# Side-chain substitutions in a minibinder against IscR

The binder covers a mostly helical surface of the HTH-type transcriptional regulator IscR from Planctomycetota, where nonpolar side chains lie among charged ones, beside a long loop and the N-terminus. All structures and binding outcomes described here are computed, and none is measured.

Target sequence: MFSQTVEYALRAMVQLAADSSGAATTKDIAAKAKVPSAYLAKVLQSMRRGGLIHSRRGVGGGVTLAKPAAKITLLDVIDAVEPLKRTPGKKVPAAAQLQKAMDTAVDQLRSKFASESLADMLPKGKTVKAAARGPAAKRPVAKKR

Starting binder, 63 residues in three helices: SSFIKEFEELVKKIKSPYYRKRAEILFYVFLIRFREAKSEEEYEKLFEKHKNLLKELEEAENS

Co-folded model of the target and the binder:
């Protein structure tokens, strides 16, 4: 499968967002998201480096979101594990005529993922009362997609 | 170009929000890796692999 790491990252982050306590152990995330433990460790490291989670030791230790689920975009998660290269390499001649169409499609998908949040991925009616600061996001257009 | 439209149309046919999102992300990862291809042979391999993944994704939604 293309980019299993991205799929596992989204599963883990959506599961973490759905947790009513706002925190979960690595074991709980792996079990509920059905992510193999080896991949989950890599995923969580990428999420931590991207500033999307915190990890703690001690009482109540585990993994928490670094900001409310409504403020974490799908693009944030995707870029943390599959970053877009800043400068593309040399283009091959056979692809040159497609390059603009591909760049346009990339930009459109990035815009779409940037307008969608982890909170938007939660099942309706499963969000607990502890919803993060709610959607400081003010753009209803984002959820129209 | 024509395969880009083909992919977009396939994504629109997916009814499950979950599978549709997976298809969009799969297409995105393909596009950024396709931009990094360094030879015509690499382009052709990515292109064929991606057509097979499109078929698998469509089948997964229908199963």
């Amino acid at each position: 499968m293309f980019s299993q790491t991205v799929e596992y990252a989204l599963r883990a982050m959506v599961q973490l967002a759905a947790d009513s306590s706002g925190a979960a152990t690595t074991k709980d995330i792996a079990a509920k998201a059905k992510v193999p433990s080896a991949y989950l460790a890599k995923v969580l490291q990428s999420m931590r480096r991207g500033g999307l989670i915190h990890s703690r030791r001690g009482v109540g230790g585990g993994v928490t979101l670094a900001k409310p689920a409504a403020k974490i975009t799908l693009l944030d998660v995707i870029d943390a594990v599959e970053p877009l290269k800043r400068t593309p390499g040399k283009k091959v001649p056979a692809a040159a005529q497609l390059q603009k169409a591909m760049d346009t499609a990339v930009d459109q998908l990035r815009s779409k993922f940037a307008s969608e949040s982890l909170a938007d991925m939660l099942p309706k009616g499963k969000t607990v009362k502890a919803a993060a600061r709610g959607p400081a996001a003010k753009r209803p257009v984002a959820k129209k997609r | 170009s024509s395969f880009i439209k083909e992919f977009e149309e396939l994504v629109k046919k997916i009814k499950s929000p979950y599978y549709r999102k997976r298809a969009e992300i799969l297409f995105y990862v393909f596009l950024i890796r396709f931009r990094e291809a360094k030879s015509e042979e690499e382009y052709e391999k990515l292109f064929e692999k991606h057509k097979n993944l499109l078929k698998e994704l469509e089948e997964a939604e229908n199963s």

Binder helix 2 supplies most of the starting interface, lying against target I78, M102, V106, L109 and F113. Every substitution is in the binder, and each mutant is built on, and compared with, the best design so far.

## 1. R22->H, V29->M, L53->I

In helix 2, R22 forms a salt bridge with target E7, and V29 rests against target S3 and E82. L53, in helix 3, grazes target M1. For this variant, the predicted affinity declines sharply.

No reliable binding mode emerges, and the substitutions are dropped. A mostly neutral histidine may fail to replace the salt bridge, and methionine may crowd the valine's site, but the effects cannot be separated.

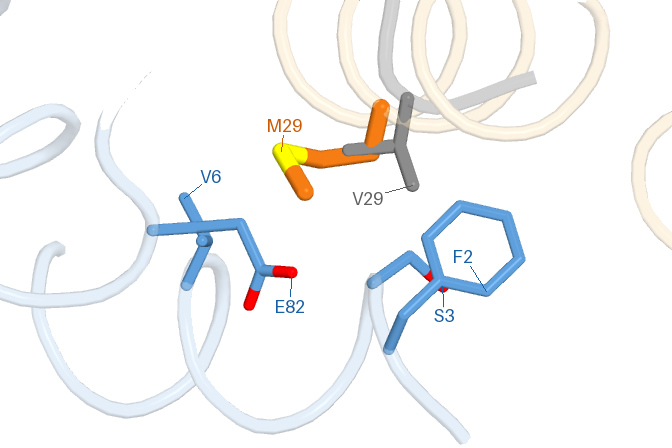
V29->M near target F2, S3, V6 and E82, with the old side chain gray, the new one orange and target residues blue. These views use one predicted model apiece and draw its polar contacts as dashes; some don't hold up in repeat predictions, and the text doesn't count them.

## 2. K49->R

K49, in helix 3, makes only glancing contact with target F2. In mutant K49->R, predicted target binding is preserved.

Arginine keeps the positive charge and lies against target M1, while binder K21 leaves target L74 and binder E36 loses its salt bridge with target K85. These changes may offset each other, and the starting design is retained.

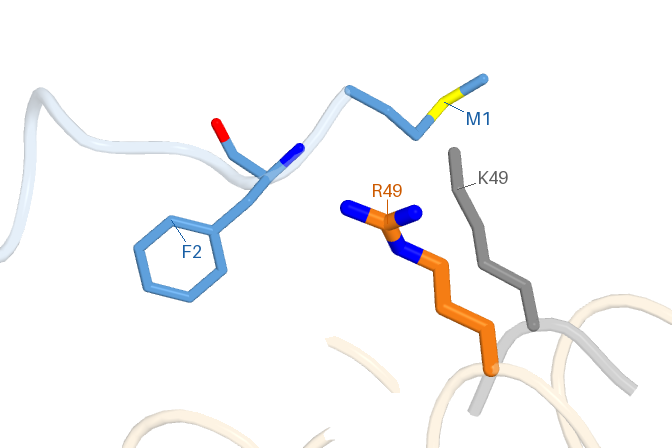
K49->R beside target M1 and F2.

## 3. R22->M, Y28->E, F34->L

Along helix 2, R22 pairs with target E7 and F34 covers target M102. Y28 nestles among target I78, L109, R110 and F113, hydrogen bonding to R110. Placed in the best design so far, these substitutions seem highly unfavorable to modelled binding.

The mutant cannot be placed on the target with confidence and is discarded. Exchanging an aromatic ring for a carboxylate in a largely nonpolar site is a plausible cause, although the other substitutions may contribute.

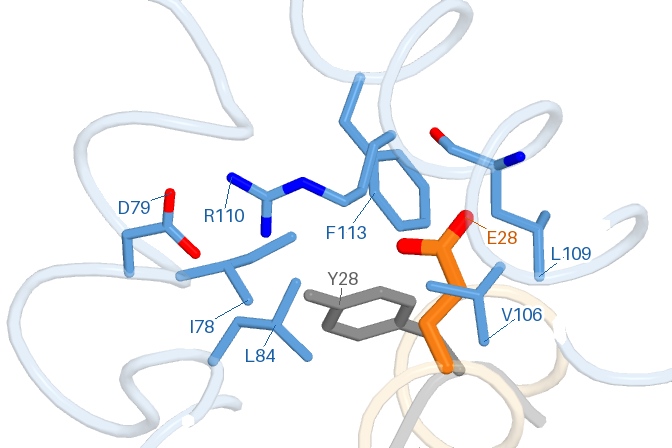
Y28->E, overlaid on the earlier design's pose, among target I78, L109, R110 and F113.

## 4. R33->A, K38->R, Y43->H

R33, in helix 2, forms a salt bridge with target E82. Loop residue K38 brushes target V92, which Y43 of helix 3 contacts more fully. For this variant, the computed affinity falls steeply.

The binder shifts. A33 and H43 have no stable partners, R38 approaches the like charge of target K90, and packing against target L74, E82 and K85 is lost elsewhere. Lost attraction and added repulsion probably combine, and nothing is carried forward.

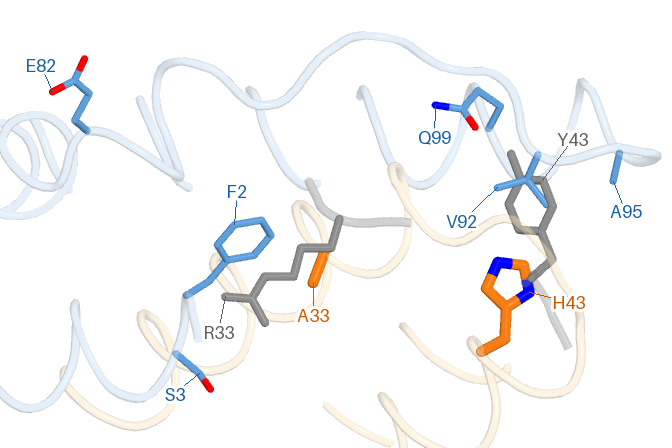
R33->A and Y43->H with target F2, E82, V92 and A95.

## 5. L53->E

L53 sits in helix 3, just within reach of target M1. In mutant L53->E, predicted target binding is enhanced, making this the best design so far.

E53 only skims target F2 and S3, while binder F3 gains contact with target M102. A charged side chain may suit this peripheral position better than leucine, but such light contacts do not explain the gain.

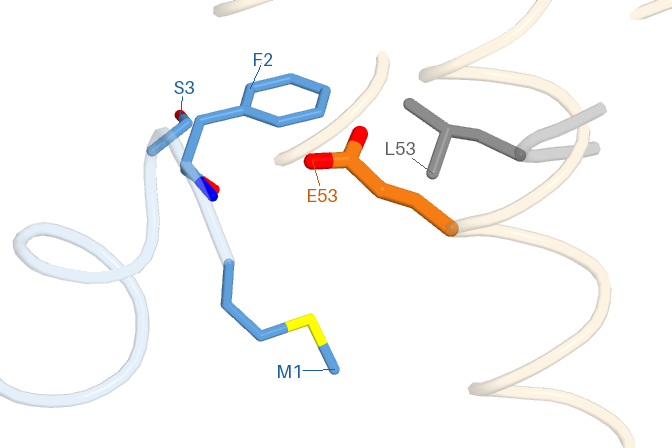
L53->E near target M1, F2 and S3.

## 6. E24->I, I25->E, E53->N

In helix 2, E24 bridges to target K112 and touches target F113, while I25 fits against target V6, I78 and F113. E53 skims the target's N-terminal residues. In the prediction, this combination appears strongly unfavorable to binding.

No dependable complex is obtained, and the mutant is set aside. The substitutions at 24 and 25 reverse the local pattern, probably removing a salt bridge while forcing a charge into a hydrophobic patch.

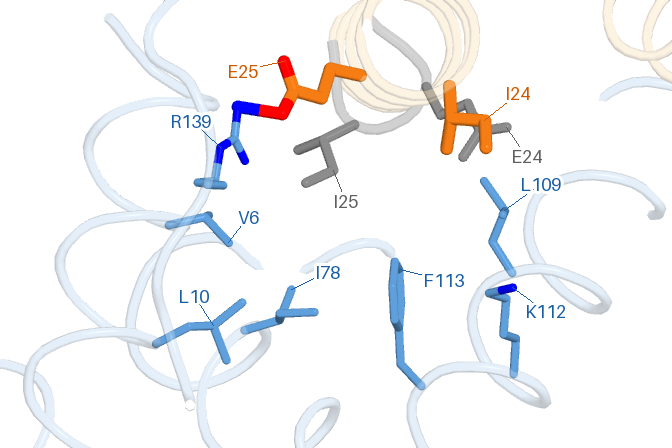
I25->E and E24->I with target V6, I78, K112 and F113.

## 7. Y18->E, R22->D, E53->V

Y18, in helix 2, leans on target M121. R22 pairs with target E7 despite the nearby positive target R11, and E53 lightly touches target F2 and S3. For this variant, the expected affinity drops greatly.

Its placement is uncertain, and it is not kept. Acidic residues at 18 and 22 may repel target E7, and giving up the favorable E53 could add to the loss.

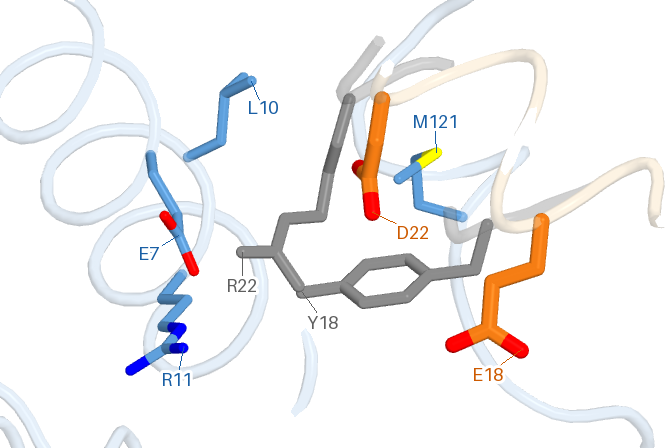
R22->D and Y18->E with target E7, L10, R11 and M121.

## 8. I32->R

I32, in helix 2, makes nonpolar contact with target L84 and V106. In mutant I32->R, modelled target binding is diminished.

R32 hydrogen bonds to the backbone of target E82 and P83 and lies along target E82 and L84, but leaves target V106 and nears target R110. Repulsion and the cost of partly burying a charge likely outweigh the new bonds, so isoleucine stays.

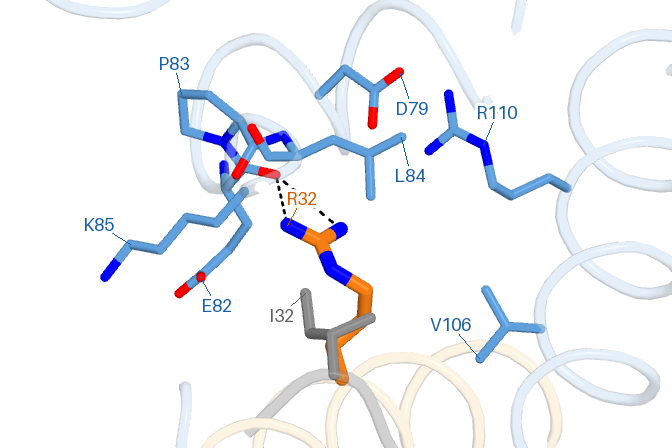
I32->R among target E82, P83, L84, V106 and R110.

## 9. E24->L, L31->M, E36->S

E24 and E36 form salt bridges with target K112 and K85, respectively. Between them in helix 2, L31 meets target M102, A105 and V106. Introduced together, the substitutions seem very unfavorable to predicted binding.

M31 keeps the leucine's partners, but L24 retains only target F113, and S36 hardly reaches target K85. Removing the acids that complement these lysines is a likely cause, though a cost from the more flexible methionine cannot be excluded. The mutant is dropped.

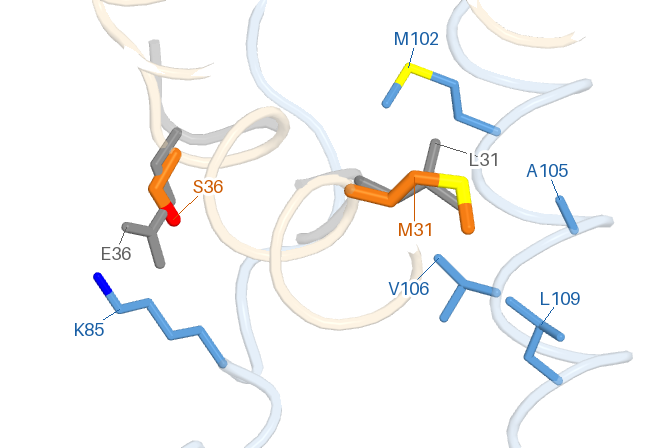
L31->M and E36->S with target K85, M102, A105 and V106.

## 10. R22->N, Y28->I, K49->A

R22 pairs with target E7, Y28 fills the site around target I78, L109, R110 and F113, and K49 grazes target F2. For this variant, the predicted affinity declines severely.

No well-defined binding mode results, and the substitutions are rejected. Isoleucine is hydrophobic but lacks tyrosine's reach and hydroxyl, so nonpolar character alone may not suffice at 28. However, the R22 salt bridge is removed at the same time.

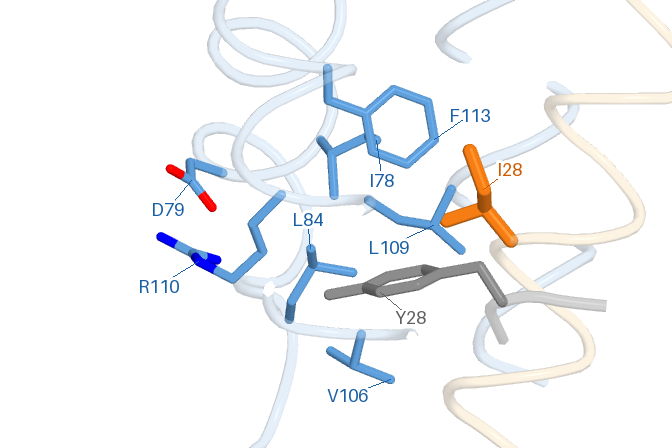
Y28->I among target I78, L109, R110 and F113.

## 11. I4->L, L31->W, R33->L

I4, in helix 1, contacts target A101 and M102. L31 sits against the same target helix, and R33 pairs with target E82. In this mutant, computed target binding is greatly diminished.

The complex is too uncertain for contacts to be assigned, and the mutant is not retained. Tryptophan may be too bulky at 31, and leucine at 33 cannot form a salt bridge.

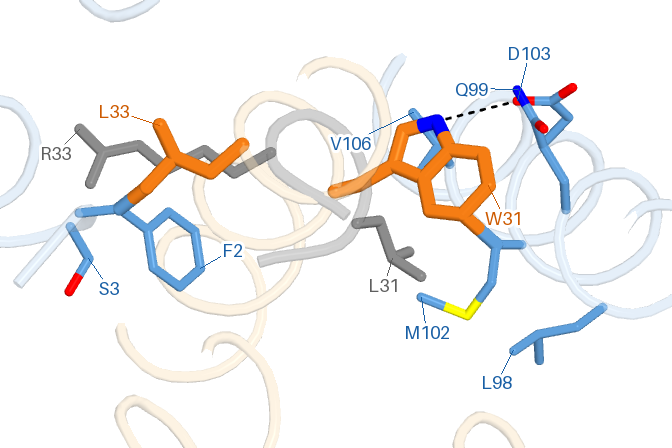
L31->W and R33->L with target F2, S3, M102 and V106.

## 12. E8->L

E8, in helix 1, has no persistent contact with the target. It seems that E8->L, placed in the best design so far, is unfavorable to predicted binding.

L8 also lacks a target partner, although binder L46 gains contact with target F2. The contacts do not account for the decline, which might arise within the binder itself. Glutamate is kept.

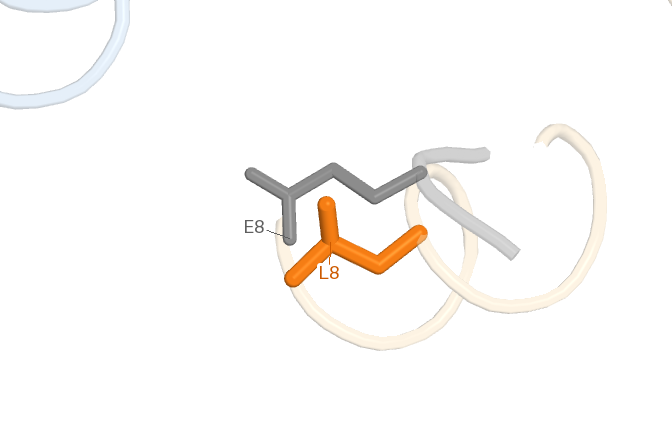
E8->L, with no target residue near enough to show.

## 13. K21->R, R22->F, E53->L

K21, in helix 2, bridges to target E116, lies against target L74 and M121, and sits near the like charge of target K112. R22 pairs with target E7, and E53 skims target F2 and S3. For this variant, the modelled affinity declines.

R21 keeps the salt bridge and hydrogen bonds to the backbone of target D120. F22 spreads over target E7, L10 and R11 without pairing charges, and L53 brushes target M1. Losing the R22 salt bridge and undoing L53->E may outweigh the new packing, and the mutant is discarded.

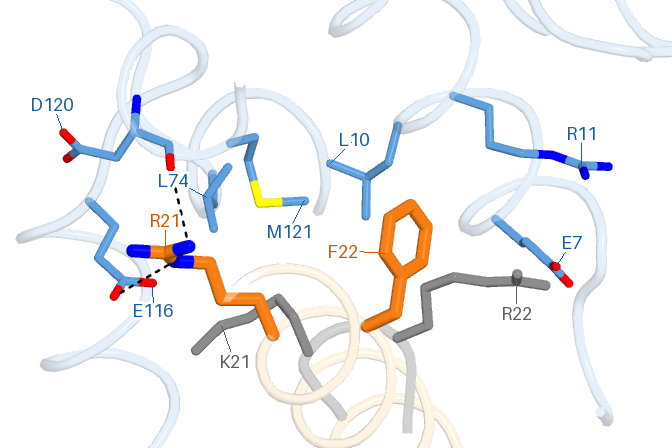
K21->R and R22->F with target E7, L10, R11, E116, D120 and M121.

## 14. F34->Y

F34, in helix 2, rests on target M102. In mutant F34->Y, expected target binding is essentially preserved.

Tyrosine makes the same contact, while binder F3 loses its own with target M102. The ring probably does the work, as the hydroxyl finds no evident partner. Phenylalanine stays.

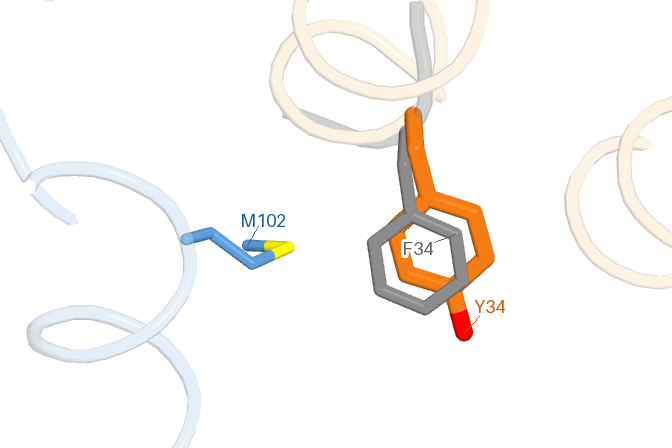
F34->Y against target M102.

## 15. E40->P

E40, early in helix 3, makes no lasting target contact. E40->P appears inconsequential for computed binding.

Proline does not engage the target either, and is probably tolerated because the first turn of a helix can accommodate its constrained backbone. It is not adopted.

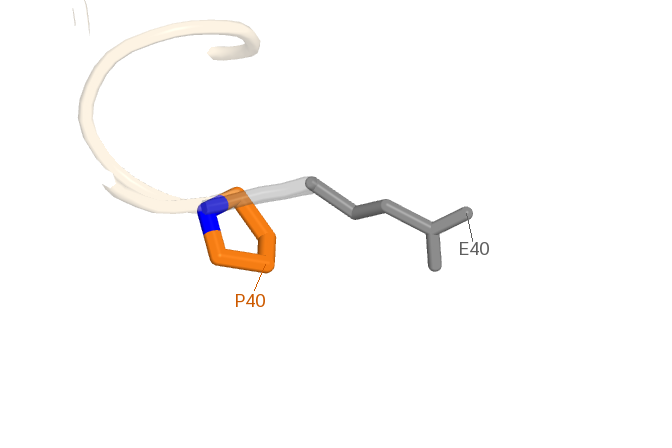
E40->P, with no target residue within drawing range.

## 16. I4->V, K21->R, K49->R

I4 contacts target A101 and M102, K21 pairs with target E116 beside target L74 and M121, and K49 grazes target F2. For this variant, the predicted affinity improves, and all three substitutions are kept.

V4 now meets target A105, and R49 meets target M1. R21 holds the salt bridge and nonpolar contacts without the close approach to target K112. Elsewhere, binder Y18 hydrogen bonds to target E7, binder F30 reaches target M102, and the backbone of binder F34 bonds to target K91. Binder F3 and I32 lose contact with target L98 and V106, respectively.

Reduced repulsion and repacking may both help, but no single substitution can be credited: K49->R is neutral alone, and K21->R also occurs in the unfavorable mutant 13.

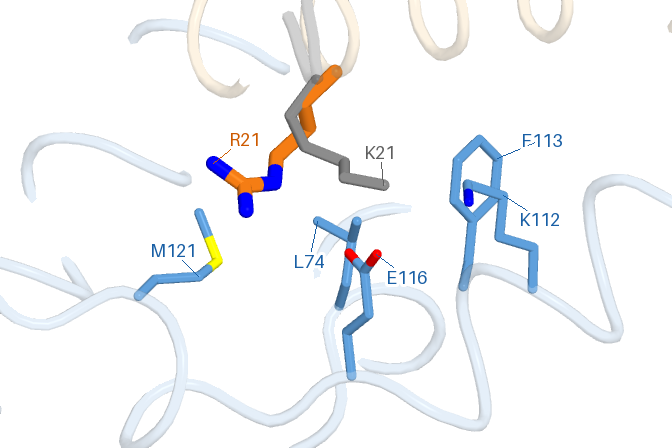
K21->R with target L74, K112, F113, E116 and M121.

## The resulting design and what the target favors

The best design overall is mutant 16, which carries I4->V, K21->R, K49->R and L53->E. It is predicted to bind far better than the starting design, with a confidently modelled interface.

Final sequence: SSFVKEFEELVKKIKSPYYRRRAEILFYVFLIRFREAKSEEEYEKLFERHKNELKELEEAENS

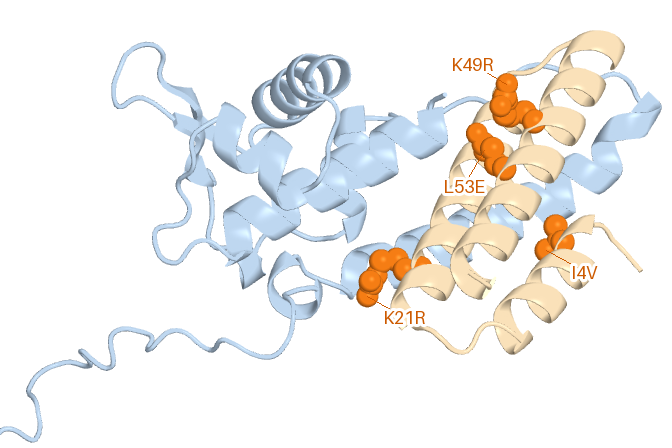
The final complex, with the target pale blue, the binder pale orange and side chains that differ from the start as orange spheres.

The predictions favor a hydrophobic face on binder helix 2. I25 and the aromatic Y28 cover target I78 and F113, the medium-sized L31 and aromatic F34 cover target M102, and the aliphatic I32 meets target L84. Phenylalanine and tyrosine serve about equally at 34.

Around this face, they favor complementary charges: basic binder residues at 21, 22, 33 and 35 opposite target E116, E7, E82 and D103, respectively, and acidic ones at 24 and 36 near target K112 and K85. At the periphery, glutamate is preferred to leucine at 53, while V4 and R49 are supported as gains only together with R21.

The predictions disfavor arginine at 32 and leucine at 8, each tested alone. On the less direct evidence of combined substitutions, they also argue against an acid at 25 or 28, loss of the ring at 28, a very bulky residue at 31, and removal of the charged side chains that border the hydrophobic face.